Nanobody recognition of a CYTH domain-containing protein

A phenylalanine set between a proline and a histidine marks one loop of the target, a CYTH domain-containing protein. Nearby strands present aliphatic side chains, a tyrosine and an aspartate, and together they form the site considered here.

Target sequence: MSTQHPPTYQQVTGTPSSEQHAASGQETLVLDGRTIISAQEPFHVLYELNTSPCDAITRACDLHKVRYQLSRADGEGQVRNRLDHIYTFKEKSTFSLRDLRKHVLIEGKTSQKRTYKETLLSSGTTGWTSCTADGHFTARIPITDRLKSSSQIVWKSPDGTTAALEARPKRRADGSLTGLAQLNVEAPLKAKDLDLLVACWMARLWRESKARLDEQLPSHKWKNFKKLARYQRNMARLGGGYAAAF

The binder is a nanobody (VHH), with the starting sequence: QVQLVESGGGLVQAGGSLRLSCAASGFTFSDYNMAWFRRAPGKEREFVAAILRSGDFAFYTDSVKGRFTISRDHAKNTVSLQMNSLRPEDTAVYYCAAAKKGLRLNRPEMYDYWGQGTRVTVSA

The two are predicted to dock like this:
Amino acid sequence: MSTQHPPTYQQVTGTPSSEQHAASGQETLVLDGRTIISAQEPFHVLYELNTSPCDAITRACDLHKVRYQLSRADGEGQVRNRLDHIYTFKEKSTFSLRDLRKHVLIEGKTSQKRTYKETLLSSGTTGWTSCTADGHFTARIPITDRLKSSSQIVWKSPDGTTAALEARPKRRADGSLTGLAQLNVEAPLKAKDLDLLVACWMARLWRESKARLDEQLPSHKWKNFKKLARYQRNMARLGGGYAAAF
Amino acid sequence: QVQLVESGGGLVQAGGSLRLSCAASGFTFSDYNMAWFRRAPGKEREFVAAILRSGDFAFYTDSVKGRFTISRDHAKNTVSLQMNSLRPEDTAVYYCAAAKKGLRLNRPEMYDYWGQGTRVTVSA
């Protein structure tokens, strides 16, 4: 006998529902493309995004929670899933030139009579390796880990306890992945608290990835713009009454 | 046409080791999660291990954790199962399987393609 009880959400209404996944502690979540999977048996997909946060060039990301329920028709052991849209992440412009932090609006949605409240996630002044959802979670690399080659981001609850440890995606020099992003949940969390922590984690990854791509993309776009401009000039120099249509 | 061809099965003494291999063809290997299932005589197929399509993250049933290792090789389009510290209860036909979706990876009905299986017998 390896365990007395499966992990469950704190019971407030009787029998726990598969619709309200909660973490009882010591659970690993893995981001595989645009799906978030529990590494604990039965290895459910818990969340799904409309796009991978690691490839995000979009201005918004949608987070869906996967709900599992029995089929109503003929009901003979068939399990269905439903995607509940719980959050949308949107870039939020600062209104002050003195605020060097970046912001993501984690816009809450209402789905199946569950209402998710809006939350603002703000970066540290030096980037997205730290961030704060005021009154909810903070994330940072501990000063003791700043020189380690595999430092983790520590997510803390408002009372200062560690909620989770984040392993960032690992990449080869060519940009291909050698390690998936993971979130190791370290403490019991209510279902909505876990949902928000996952939203903050995805928003942080989305913004960190976009910052990396923007450093590359401005140079790449400038090169493409220069190439396009040179092409346009060359077509004009071909001496026809046909200046190249552009 | 999709093919999954298992190899490497055989007879081994308890405590021994065996390495299974599965060669995949007829689909884009990098788009699929790969898994091993097994079926002992008179029993239903049970999940052994799975490995994700987008990385080298693996899942194991509790009875094989620490003893079995699943791996995949994108260059050779193969998935392998290294089985160490084998026990008589590991005796089964082992099946390779592929699934495009990552939902409920321990359920056989989630898998799109199946091999014919390779027999592993572990003697006491």

Residues are numbered sequentially along each chain, not by an antibody scheme. All structures and changes in binding described here are computational predictions, not experimental observations. Each trial mutates the working design, meaning the best binder so far, and is judged against it.

The first trial, S54N/F57S/G102F, changes two residues in the binder's CDR2 loop and one in CDR3. Their original contacts are unknown, because the starting design cannot be placed reliably on the target. The variant is predicted to perform worse than the working design. Its placement is also uncertain, and no single mutation can be blamed.

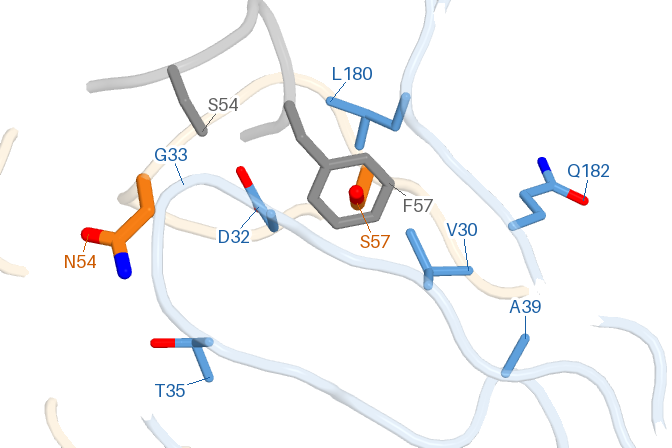
F57S and S54N, with old side chains in gray, new ones in orange, and target residues, including Val30, Asp32 and Ala39, in blue. Only one of the repeated predictions is pictured each time, with dashes for its possible hydrogen bonds; the text goes by what most predictions agree on, which may be fewer bonds.

The second trial alters the starting binder by F57T alone, again with no known contacts for the old residue. Its predicted grip on the target loosens. No dependable structure explains why, though the result suggests that the phenylalanine supplies something threonine cannot.

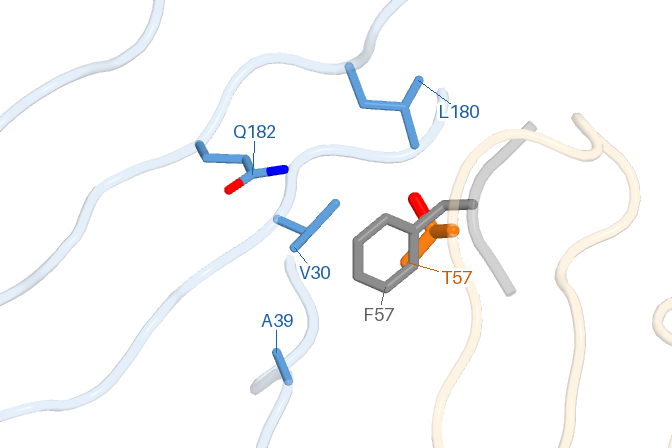
F57T with target Val30, Ala39, Leu180 and Gln182.

The third trial, G102Y, replaces a CDR3 glycine whose surroundings are undefined. Modeling suggests that the binder gains affinity. The complex now has a credible arrangement, with binder Tyr102 lying against target Thr35, Ile37 and Val45. The ring probably covers a largely nonpolar patch that glycine cannot reach, and the loop may also become less flexible. G102Y is carried forward.

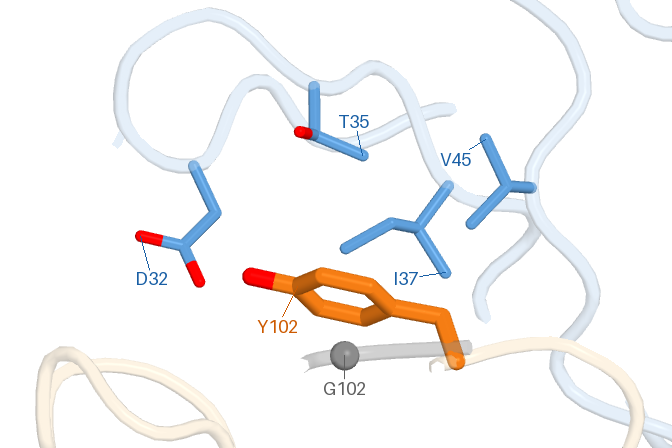
G102Y with target Asp32, Thr35, Ile37 and Val45.

In the new working design, binder Phe57 rests on target Val30, Ala39 and Leu180. Following F57V, the fourth trial, the complex is predicted to be much less stable. The variant has no well-defined position on the target. Valine keeps the hydrophobic character but probably covers too little of this patch.

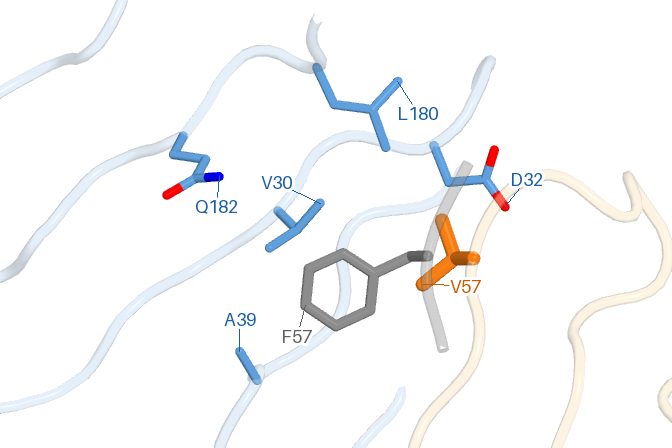
F57V with target Val30, Ala39 and Leu180.

The fifth trial, S54L, replaces a CDR2 serine that hydrogen bonds to target Asp32. The variant is expected to perform worse than the working design. Its contacts cannot be assigned, but a leucine side chain has no hydrogen bond to offer a carboxylate, which may account for the loss.

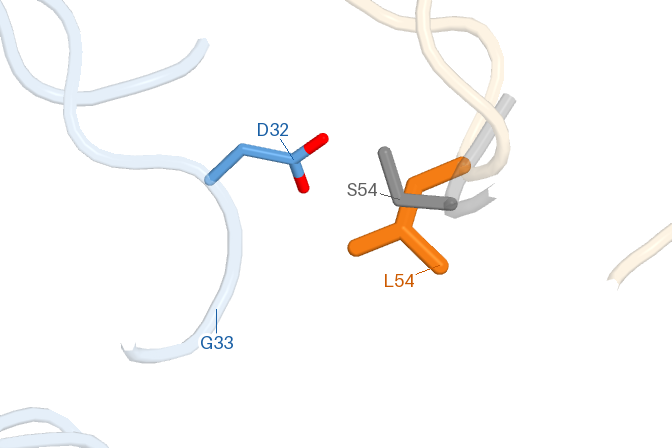
S54L with target Asp32 and Gly33.

The sixth trial alters the binder by F57L, at the ring that meets target Val30, Ala39 and Leu180. Its modeled grip loosens greatly, and no trustworthy arrangement emerges. Since leucine is large and nonpolar, hydrophobicity alone seems insufficient here. The flat face or longer reach of phenylalanine may matter.

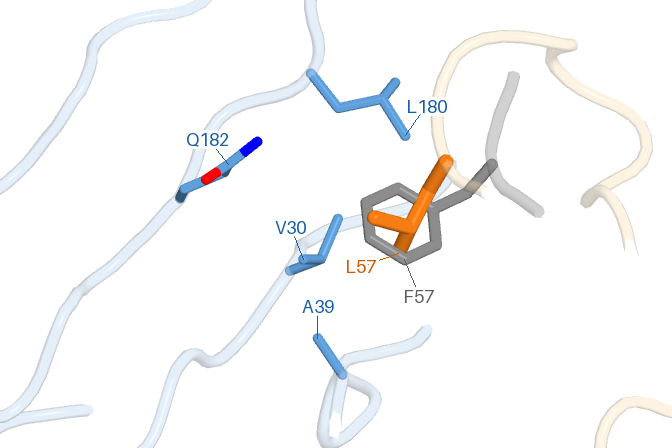
F57L with target Val30, Ala39, Leu180 and Gln182.

The seventh trial applies F57T to the same contact with target Val30, Ala39 and Leu180, this time with binder Tyr102 present. Modeling suggests a large loss of affinity. The new contacts are unresolved, but a short, partly polar side chain is plausibly a poor match for three aliphatic partners.

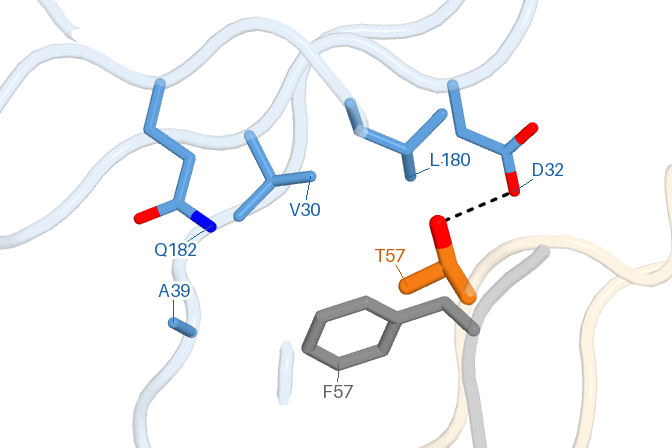
F57T with target Val30, Asp32, Ala39 and Leu180.

The eighth trial, N106L, changes a CDR3 asparagine that sits against target Pro42 and Phe43, the loop phenylalanine. Following the mutation, the computed complex is much less stable, and its geometry is uncertain. Nonpolar neighbors might seem to invite leucine, so the old contacts do not explain the result. The asparagine's amide may help shape CDR3 or serve a polar role nearby.

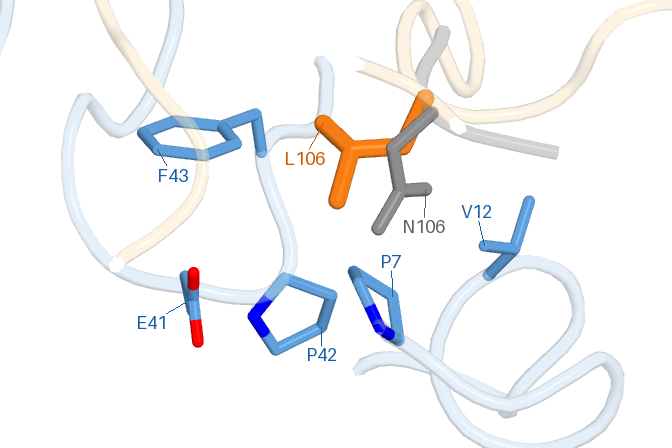
N106L with target Glu41, Pro42 and Phe43.

The ninth trial is F59W/Y102L/L103V. Binder Phe59, in CDR2, touches target Ala39 and Phe43. In CDR3, Tyr102 covers target Thr35, Ile37 and Val45, and binder Leu103 meets target Tyr68. The variant is predicted to fare worse than the working design and cannot be positioned with confidence. Three packing surfaces change shape at once, so their effects cannot be separated.

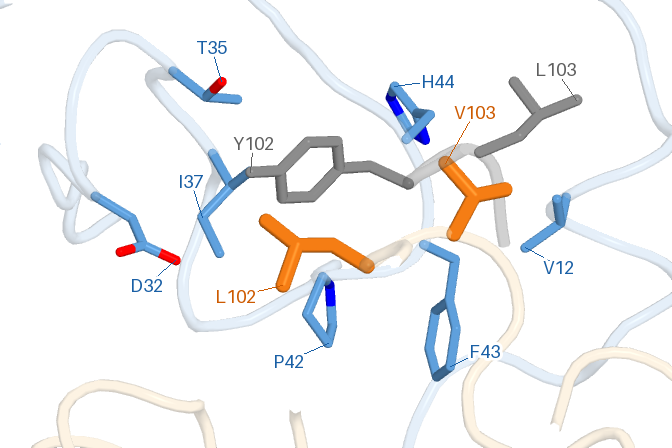
L103V and Y102L with target Thr35, Ile37, Phe43 and His44.

The tenth trial alters the binder by F59Y, adding a hydroxyl to the ring that touches target Ala39 and Phe43. Its predicted hold on the target weakens sharply. There is no reliable structure to inspect, but the ring may occupy a snug, nonpolar space with neither room nor a partner for a hydroxyl.

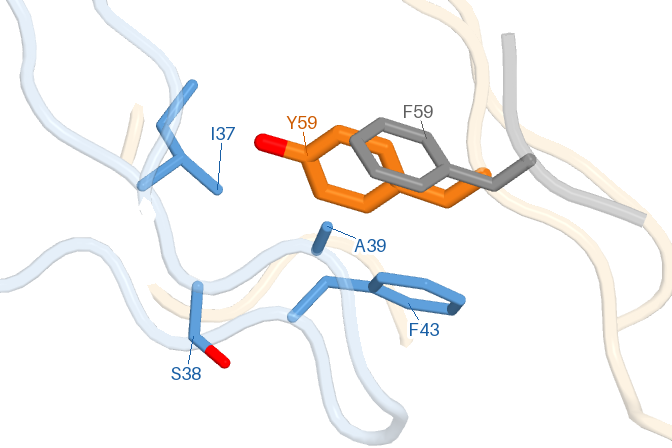
F59Y with target Ile37, Ser38, Ala39 and Phe43.

The eleventh trial, F57S, puts serine in place of the ring lying on target Val30, Ala39 and Leu180. Modeling suggests that the binder loses affinity, and its placement is left in doubt. Loss of aromatic packing is again the likely cause. The penalty is milder than for valine, leucine or threonine in the same design, a difference the contacts do not explain.

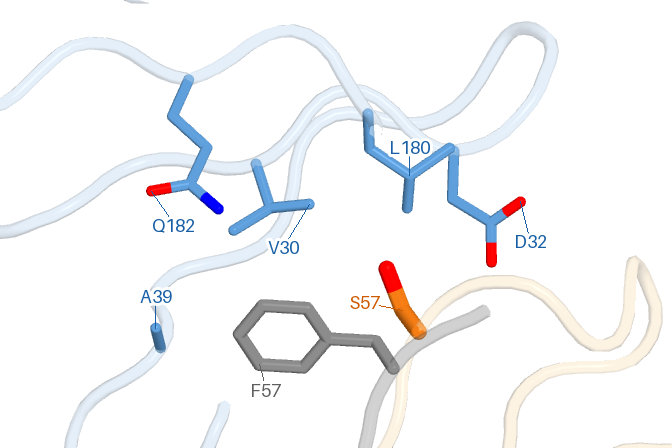
F57S with target Val30, Ala39 and Leu180.

The twelfth trial, N106R, replaces the binder asparagine beside target Pro42 and Phe43. The resulting complex is predicted to be far less stable, and the arginine's contacts cannot be established. With both leucine and arginine disfavored, the position appears to suit a compact polar side chain.

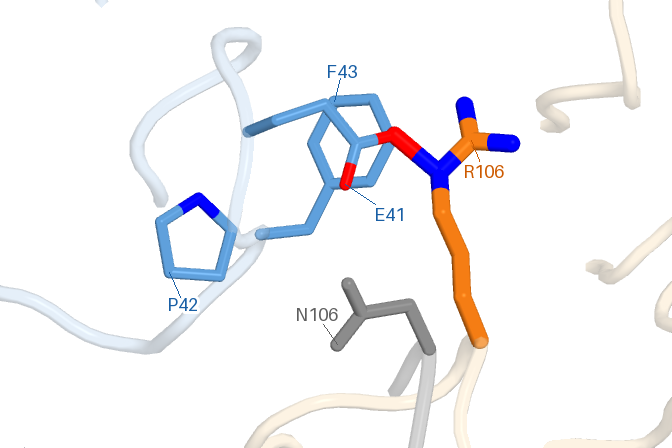
N106R with target Glu41, Pro42 and Phe43.

The thirteenth trial, Y102I, exchanges the ring on target Thr35, Ile37 and Val45 for a branched aliphatic group. The variant is predicted to perform far better than the working design. Binder Ile102 only grazes target Val45, so its own contacts do not account for the gain. Further along CDR3, however, Leu105 now lies against target Phe43 and forms a backbone-to-backbone hydrogen bond with it. Isoleucine may act indirectly, letting CDR3 settle along the target loop. Y102I joins the working design.

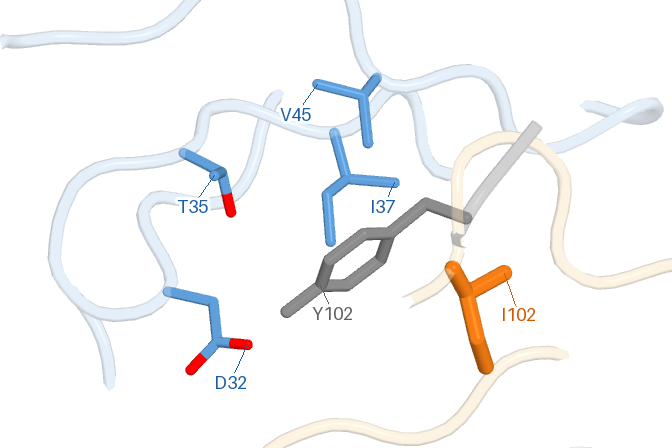
Y102I with target Asp32, Thr35, Ile37 and Val45.

The fourteenth trial alters the binder by D56N/I102Y/R104F. Beforehand, Asp56 in CDR2 touches target Thr178, Gly179 and Leu180, and binder Ile102 brushes target Val45. Arg104 in CDR3 lies against target Pro42, His44 and Val79, with a hydrogen bond to the histidine. With the three mutations, the modeled grip tightens.

Binder Asn56 keeps contact with target Thr178 and Leu180, while binder Tyr102 covers target Ile37 and Val45 and hydrogen bonds to Asp32. Binder Phe104 gives up the arginine's hydrogen bond but keeps its packing partners and adds target Tyr68. Elsewhere, binder Leu105 gains a backbone hydrogen bond with target Pro42, and binder Asn106 gains contact with target Glu41. Binder Asp62 no longer sits near the like charge of that glutamate, although binder Leu103 loses a backbone hydrogen bond to target Tyr68. Broader packing and less repulsion may both contribute, but no one mutation can take the credit. All three are carried forward.

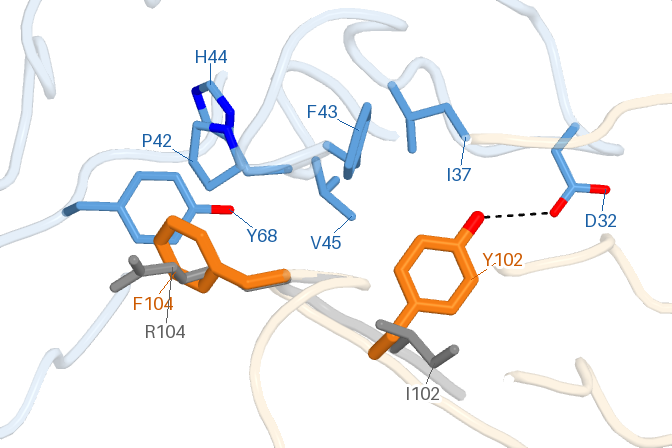
R104F and I102Y with target Asp32, Ile37, Pro42, His44, Val45 and Tyr68.

The fifteenth trial makes F57V in this working design, where the ring contacts target Val30, Ala39 and Gln182. Following the mutation, the complex is predicted to be less stable. Binder Val57 touches target Val30 and Leu180 but misses Ala39 and Gln182. Binder Tyr102 also loses its hydrogen bond to target Asp32, and binder Asp62 again approaches target Glu41. The ring therefore seems to help seat the wider interface as well as cover its own patch.

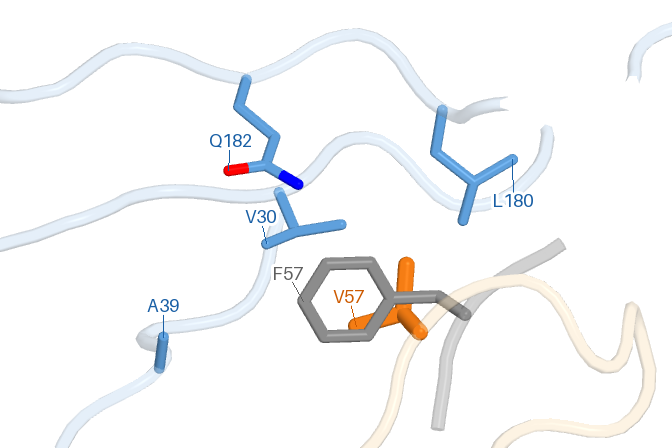
F57V with target Val30, Ala39, Leu180 and Gln182.

The sixteenth trial, L105N, changes the CDR3 leucine that leans on target Phe43 and pairs its backbone with those of target Pro42 and Phe43. The variant is expected to perform far worse than the working design. Binder Asn105 hydrogen bonds to the backbone of target Phe43, but the packing and backbone pairing are gone, and the nanobody shifts. New contacts, including binder Ser54 with target Asp32, come with losses, including binder Thr61 with target Glu41. The leucine side chain probably holds the two backbones in register.

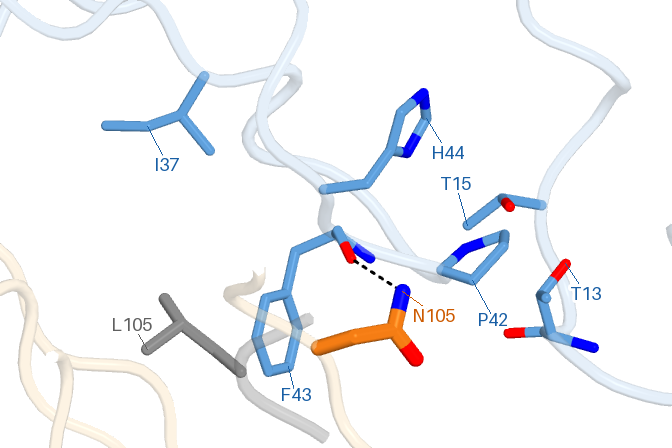
L105N with target Pro42, Phe43 and His44.

The best design overall comes from the fourteenth trial. It differs from the start by D56N/G102Y/R104F and is predicted to bind far better, with a confidently modeled interface.

Its sequence is: QVQLVESGGGLVQAGGSLRLSCAASGFTFSDYNMAWFRRAPGKEREFVAAILRSGNFAFYTDSVKGRFTISRDHAKNTVSLQMNSLRPEDTAVYYCAAAKKYLFLNRPEMYDYWGQGTRVTVSA

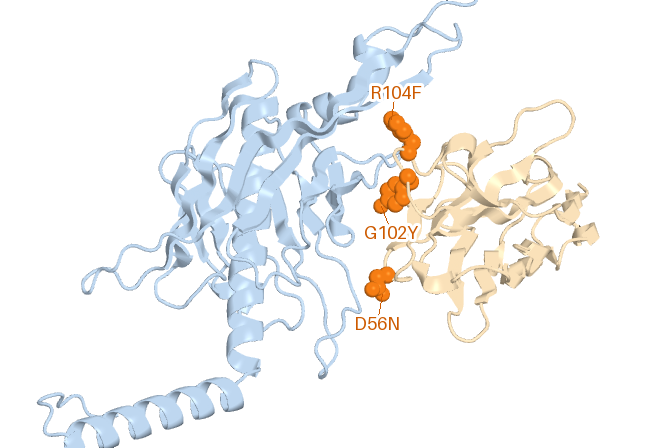
The whole final complex, with the target in pale blue, the binder in pale orange, and side chains that differ from the start as orange spheres.

The predictions favor a binder that surrounds target Phe43, here with framework Phe47, CDR2 Phe59, and CDR3 Leu105 and Asn106, while the CDR3 backbone hydrogen bonds to target Pro42, Phe43 and Val45. Single mutations support phenylalanine at binder position 57, over target Val30 and Ala39, along with phenylalanine at 59, leucine at 105 and asparagine at 106. At binder position 102, tyrosine is preferred to glycine, and isoleucine to tyrosine when compared directly, although the best design carries tyrosine together with Asn56 and Phe104. Polar groups meet the site's acids: binder Arg53 and Tyr102 engage target Asp32, and binder Thr61 and Asn106 engage target Glu41.

In the binder, the predictions argue against removing the ring at 57, adding a hydroxyl at 59, placing leucine at 54, making 105 polar, or putting leucine or arginine at 106. They favor side chains matched in shape as well as polarity, and a CDR3 that lies closely along the target loop.